The starting design was a helical minibinder of 89 residues with no settled place on its target, a bacterial transcriptional regulator of the Rrf2 family: modelling gave no reliable arrangement of the two chains. All structures and binding effects described here were computed, and none was measured.

Target sequence: MKINTRVRYAVRMMADIASHASRGPVPLREVAERQGISRLYLSQLAAPLRNAGLLRSVWGNKGGYLTTRPPKEITLLEIIEAVDGPVSVLDCVIDPALCDRSESCPALEVWRDINAAIVRILERHTLEDLVRPSADAGAPAPSVCIQPKIVGA

Starting design: SKMMKKMQKMQKEMQKAAESGDTGSKTIERLGRKLRKLFRYVLKEAKKSGDPKYDEARKIIEKLLKNPDPDDAMEGLYEVMDKIAEAEN

Computed backbone of the complex, before any changes:
């Protein structure tokens, strides 16, 4: 599993929408402006997020997007799996038939245990963890992800 | 359906542009023009059928065609695809 651009942008999109939903549906134009993500990319993320039941669209001149549940009920696991598929550290963890050695692989159970641990962590964190106000109310929240790139994760 | 296949092809083109970072204004205008042509085709087919199962898709498309903004068209494609899929299921 890699926290790739799709995952990073999907999380930032969901957090932005949840943070601004008090004024009604959030237009993707506004998300794009705040987050520095193209509207085209956001539209490509909106479809799988809607299909997973995490977003809903509202049409009209005051339209946009809303989360379908409170932020505390939407896990990071749900967001990641909606846009990037099932969490997997290796292909053989998800589908042992993809590896000729799956029946005799001594490391397979270790990889499964690592994968399960990652899933448990992602289930613990919710969208609410990302929308909490900054202690420094005078500074705008960063609109761009500042975490360092993790190569080979 | 033929409508769904055309929309899926358009979706793949948009996804490729987004993932490659080809999101400049010329690309957005080109995708928007292709989308408006596609929406006119889908609208014509929905009206020709006369079937009320396409009514929601028709209303969305008519609104999208009145708005020349290519970004709004790209956002609307998925809603149109959802409604056509529901109608044909």

Each variant carried one substitution in the binder and was compared with the incumbent, the best design up to that point.

## Variant 1: Y78L

Tyr78, in the binder's fourth helix, had no contacts that could be assigned with confidence. With leucine in its place, predicted binding was reduced. The complex remained ill-defined, so no particular interaction could account for the loss.

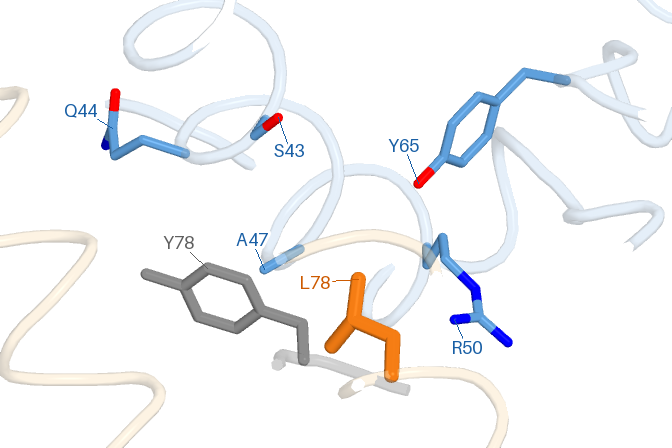
Y78L near target Ser43, Gln44, Ala47, Arg50 and Tyr65, with the old side chain gray, the new one orange and target residues blue. Each close-up shows one of several predicted models, with close polar atoms joined by dashes; the discussion ignores those that don't recur across predictions.

## Variant 2: E79D

E79D shortened the neighbouring acid, whose partners were equally uncertain, by one methylene group. Predicted binding was essentially unchanged. The binder still lacked a dependable pose, and the starting design remained the incumbent.

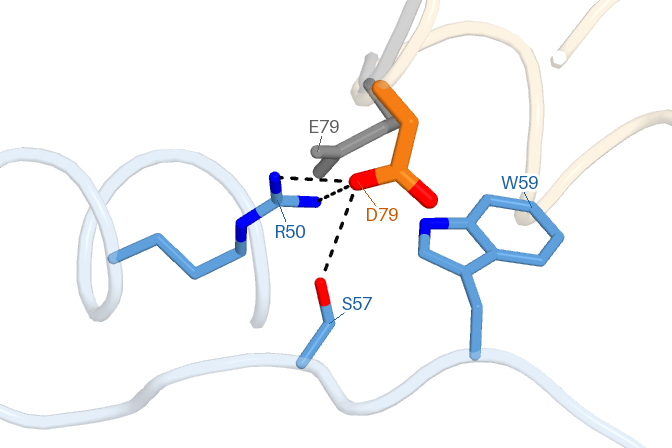
E79D with target Arg50, Ser57 and Trp59.

## Variant 3: D71E

Asp71, near the start of helix 4 and also without known partners, was lengthened to glutamate. The modelled interface improved, and this variant became the incumbent. The binder now took a defined position, with Glu71 lying against target Arg39 and forming a salt bridge to it. The extra methylene probably helped the carboxylate reach the arginine.

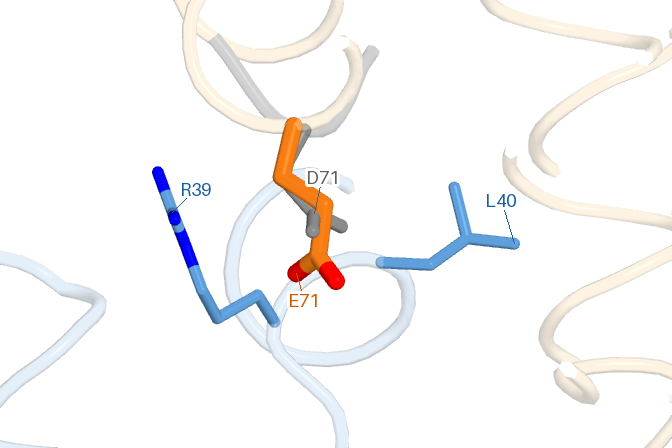
D71E beside target Arg39 and Leu40.

## Variant 4: I28M

Binder Ile28, in helix 2, rested against target Leu40. Its replacement by methionine gave a poorer predicted binder, and the pose became uncertain again. Both residues are hydrophobic, but the compact, branched isoleucine may have offered a firmer surface than the flexible methionine.

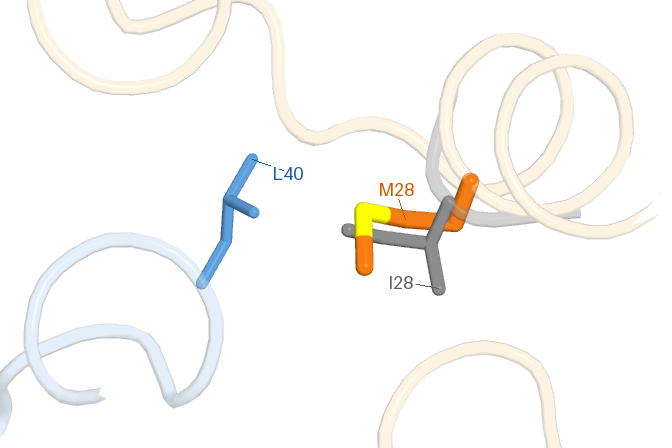
I28M next to target Leu40.

## Variant 5: M74E

M74E put an acid in helix 4 where methionine had only grazed target Leu40. The modelled interface deteriorated sharply, and no reliable pose survived. Slight as the original contact was, the site appeared to need a nonpolar residue, since a carboxylate beside leucine would give up water with little in return.

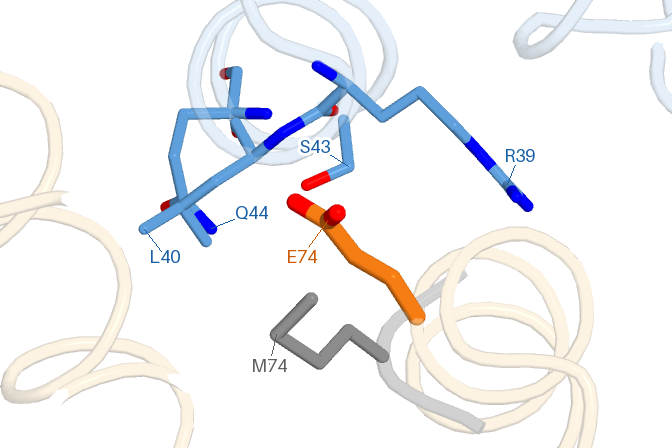
M74E, with the variant laid onto the earlier design's pose, near target Arg39, Leu40, Ser43 and Gln44.

## Variant 6: Q15E

In helix 1, binder Gln15 lay against target Gln44 and shared with it a hydrogen bond involving the backbone. Exchanging the amide for an acid reduced predicted binding and left the binder's placement in doubt. Because glutamate is almost the same shape as glutamine, the added charge or the lost side-chain donor was the likelier cause.

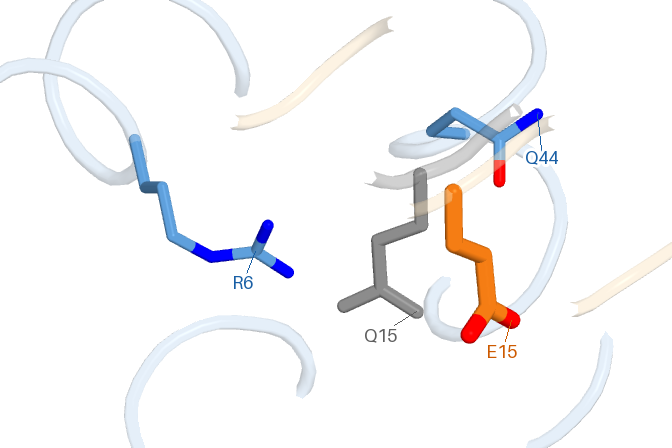
Q15E with target Arg6 and Gln44.

## Variant 7: E71K

E71K reversed the charge of the binder residue that leaned on target Arg39 and formed a salt bridge with it. The result was a poorer predicted binder, with no trustworthy pose. Lysine presumably turned an attraction to the arginine into a repulsion.

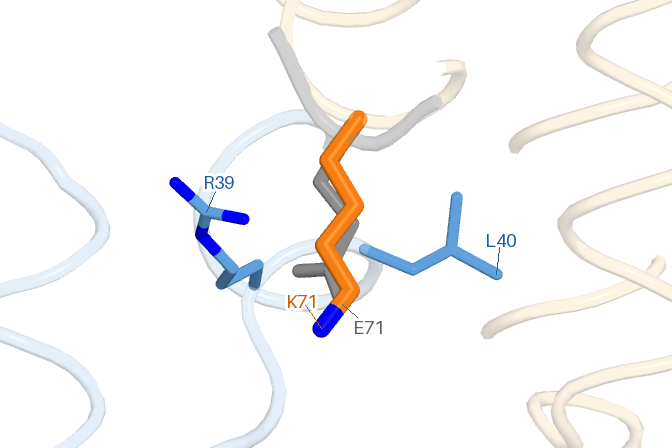
E71K beside target Arg39 and Leu40.

## Variant 8: E79D

E79D was tried on the design carrying Glu71, in which binder Glu79 hydrogen-bonded to Ser57 on a target strand. Predicted binding stayed about level, and the substitution was not kept. Aspartate preserved that bond and added a salt bridge to target Arg50, but the extra contact brought no clear benefit.

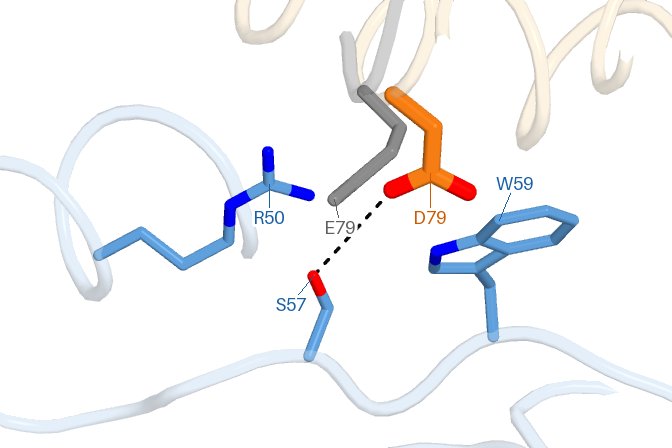
E79D among target Arg50, Ser57 and Trp59.

## Variant 9: Y78L

Binder Tyr78 now lay over target Ser43 and Ala47 and hydrogen-bonded to Gln44. With leucine substituted here, predicted binding was improved, and Leu78 joined Glu71 in the incumbent. Leucine gave up the hydrogen bond and settled against target Ala46 and Ala47, whose small nonpolar side chains probably suited an aliphatic partner. The contrast with variant 1 suggested that this fit paid off only once the binder had a defined position.

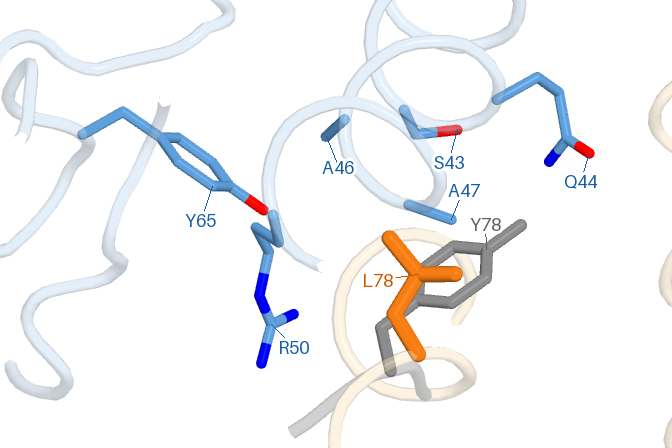
Y78L with target Ser43, Gln44, Ala46, Ala47, Arg50 and Tyr65.

## Variant 10: D72Y

Asp72 in helix 4 made another salt bridge to target Arg39. Tyrosine at this position produced a far poorer predicted binder that could no longer be placed with confidence. Loss of the charge was a plausible cause, although the added bulk could not be separated from it in this variant.

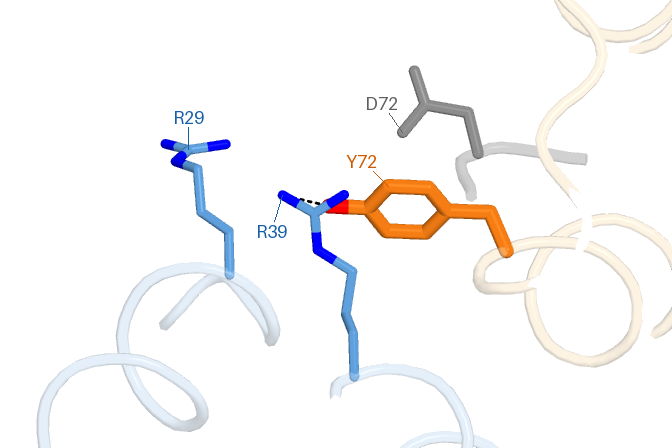
D72Y near target Arg29 and Arg39.

## Variant 11: E79D

With Leu78 alongside it, binder Glu79 formed a salt bridge to target Arg50. When it was shortened to aspartate in this setting, the modelled interface improved, and the substitution was carried forward. Asp79 held the bridge and also hydrogen-bonded to target Ser57. Elsewhere, binder Gln15 regained its backbone hydrogen bond with target Gln44, while binder Glu19 lost touch with target Tyr41.

Aspartate had made the same two contacts in variant 8 without a gain, so they were not a full explanation. Its value seemed to depend on the neighbouring leucine, perhaps through a small shift in how the binder sat.

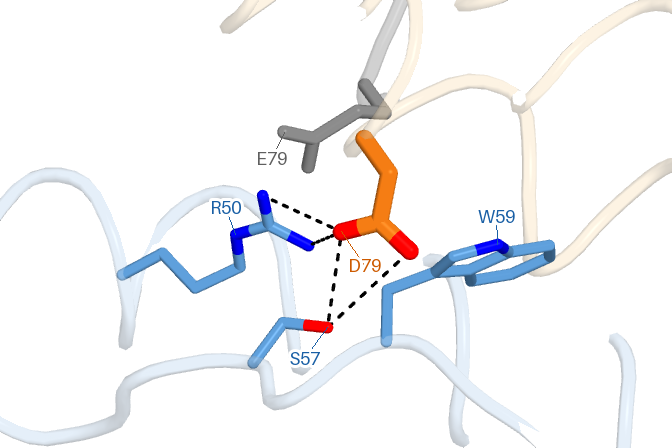
E79D shown with target Arg50, Ser57 and Trp59.

## Variant 12: E71Q

E71Q kept the length of binder Glu71, which was both touching target Arg39 and paired with its charge, but made the side chain neutral. Predicted binding was reduced. Gln71 still lay against the arginine without the salt bridge. Together with the aspartate and lysine results, this suggested that both reach and negative charge mattered here.

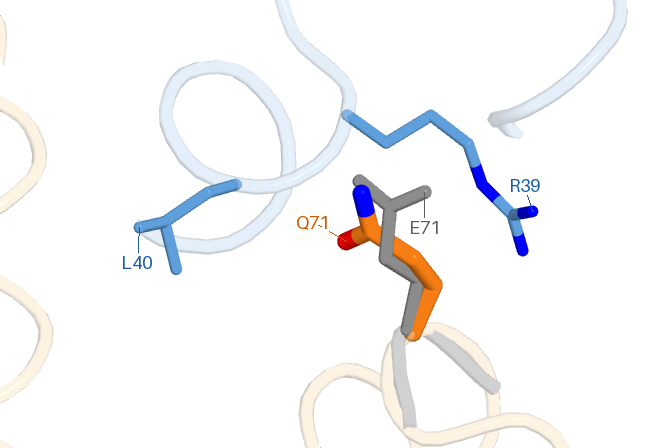
E71Q beside target Arg39 and Leu40.

## Variant 13: D72Q

Binder Asp72, still bridged to target Arg39, was changed to glutamine. The modelled interface deteriorated severely and the pose became unreliable. Two very different neutral residues had now cost a great deal at this position, which pointed to the missing carboxylate as the common cause.

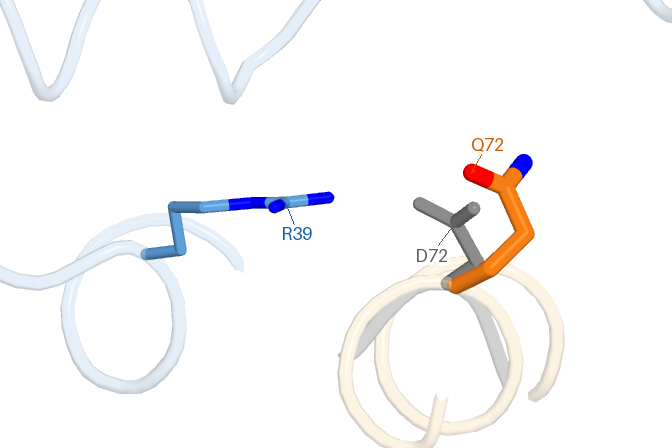
D72Q next to target Arg39.

## Variant 14: L78W

Binder Leu78 contacted target Ala46, Ala47 and Arg50, with a backbone hydrogen bond to the arginine. Enlarging it to tryptophan greatly reduced predicted binding. Trp78 retained the interactions with Ala47 and Arg50 and added a hydrogen bond to the backbone of target Ser43, but lost Ala46. Like tyrosine, the indole was probably too large or too flat to nestle against both alanines.

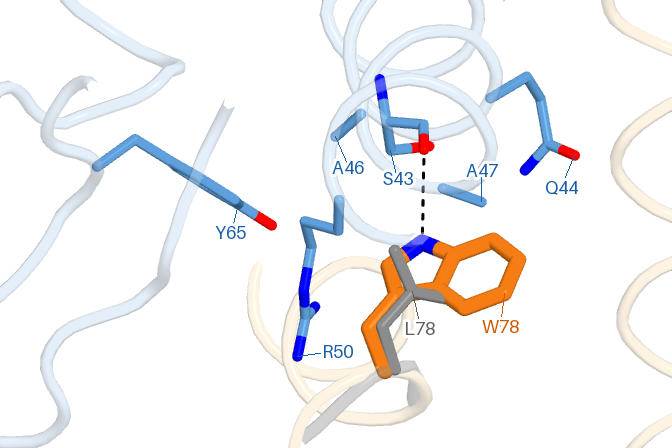
L78W with target Ser43, Gln44, Ala46, Ala47, Arg50 and Tyr65.

## Variant 15: L78V

L78V shrank the same side chain, which spanned target Ala46, Ala47 and Arg50. This variant was a much poorer predicted binder. Val78 touched Ala47 and Arg50, but the Ala46 contact and the backbone hydrogen bond disappeared. Binder Gln11 also lost its hydrogen bond to target Gln44, while binder Asp79 gained one to target Trp59. Valine was probably too short to fill the site, and its branching near the backbone is also less favorable in a helix.

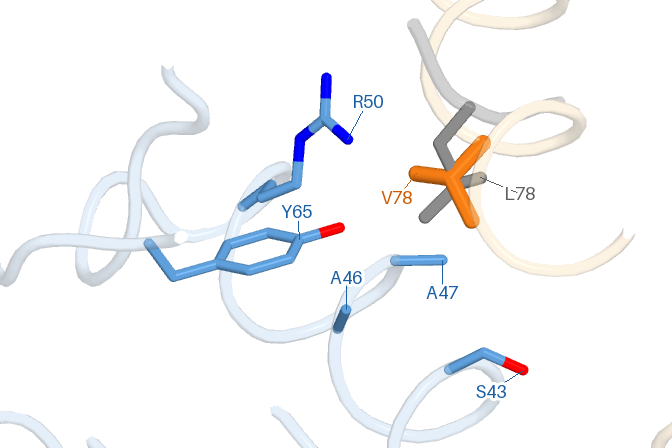
L78V with target Ser43, Ala46, Ala47, Arg50 and Tyr65.

## Variant 16: M74I

Binder Met74, by now in fuller contact with target Leu40, was replaced with isoleucine. The variant was a better predicted binder and became the incumbent. Ile74 kept the contact, and binder Leu31 now reached Leu40 too, although binder Glu71 lost its salt bridge to target Arg39. A more compact side chain may have let the hydrophobic cluster close around Leu40, outweighing that loss.

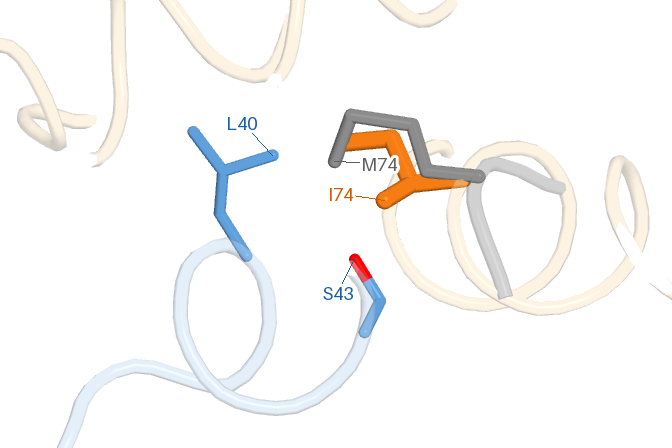
M74I near target Leu40 and Ser43.

## Variant 17: D79L

D79L introduced a nonpolar side chain where binder Asp79 bridged to target Arg50, hydrogen-bonded to Ser57 and rested on Trp59. Predicted binding was sharply reduced. Leucine retained only the tryptophan contact, which apparently could not make up for the polar interactions available to an acid.

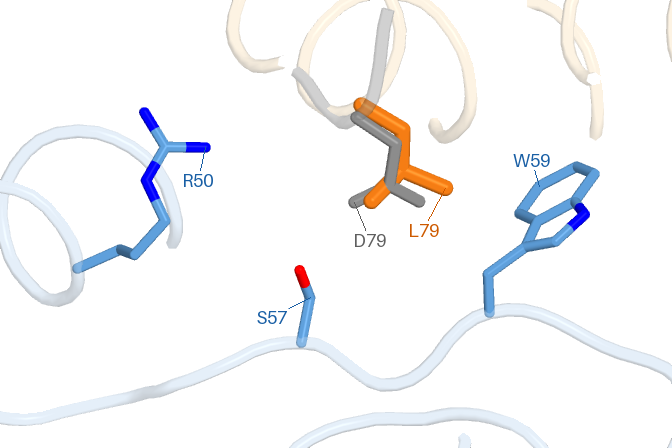
D79L among target Arg50, Ser57 and Trp59.

## Variant 18: N67S

Asn67, in the binder loop before helix 4, had no persistent contact with the target and was changed to serine. Predicted binding was practically unchanged, so the incumbent stood. Ser67 likewise found no steady partner. Binder Asp69 and Glu71 gained salt bridges to target Arg39 and binder Leu64 lost contact with target Trp59, changes that may have offset one another.

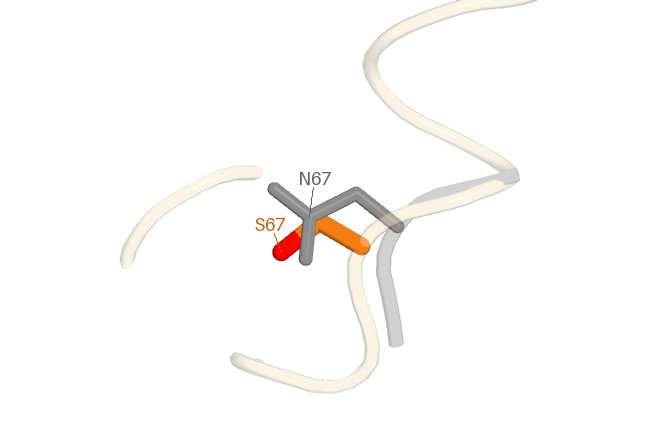
N67S, with no target residue close enough to be drawn.

## The resulting design

The best design was variant 16, which combined D71E, M74I, Y78L and E79D, all in helix 4. It was a far better predicted binder than the starting design, and its interface was modelled with confidence.

Final sequence: SKMMKKMQKMQKEMQKAAESGDTGSKTIERLGRKLRKLFRYVLKEAKKSGDPKYDEARKIIEKLLKNPDPEDAIEGLLDVMDKIAEAEN

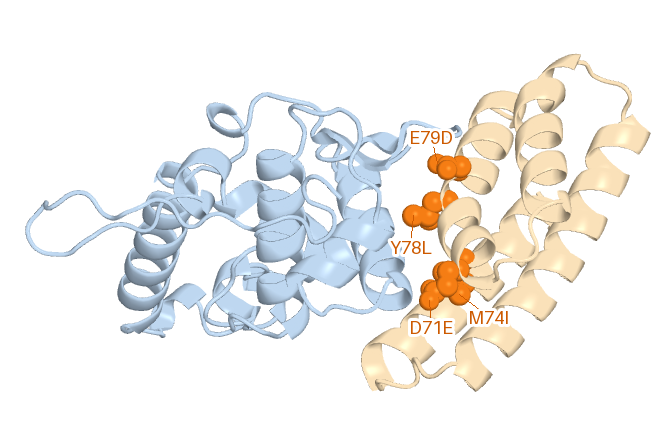
The whole final complex, with the target pale blue, the binder pale orange and the side chains that differ from the start shown as orange spheres.

## What the target wanted

The predictions favored a helix with nonpolar residues in the middle of its binding face and acids toward either end. Target Leu40 was the hydrophobic centre, surrounded by binder Met14, Ala18, Ile28, Leu31 and Ile74. Isoleucine was preferred to methionine at both 28 and 74. Target Ala46 and Ala47 were best matched by leucine at binder position 78.

At one end, target Arg39 called for acids: binder Asp72 and Glu75 formed salt bridges to it, and glutamate was the best residue tried at 71, although its bridge came and went. At the other, target Arg50 paired with binder Asp79 and Asp82, with Asp79 also reaching target Ser57. Binder Gln11 and Gln15 met target Gln44, binder Glu19 paired with target Arg6, and binder Ile60 and Leu64 covered target Trp59. Of these supporting positions, only 15 was varied.

The predictions disfavored removing the negative charge at binder positions 71, 72 or 79, introducing one at 15 or 74, and replacing Leu78 with an aromatic residue or the shorter valine. Extra polar contacts did not guarantee improvement, and Leu78 and Asp79 were favored only after earlier substitutions were in place.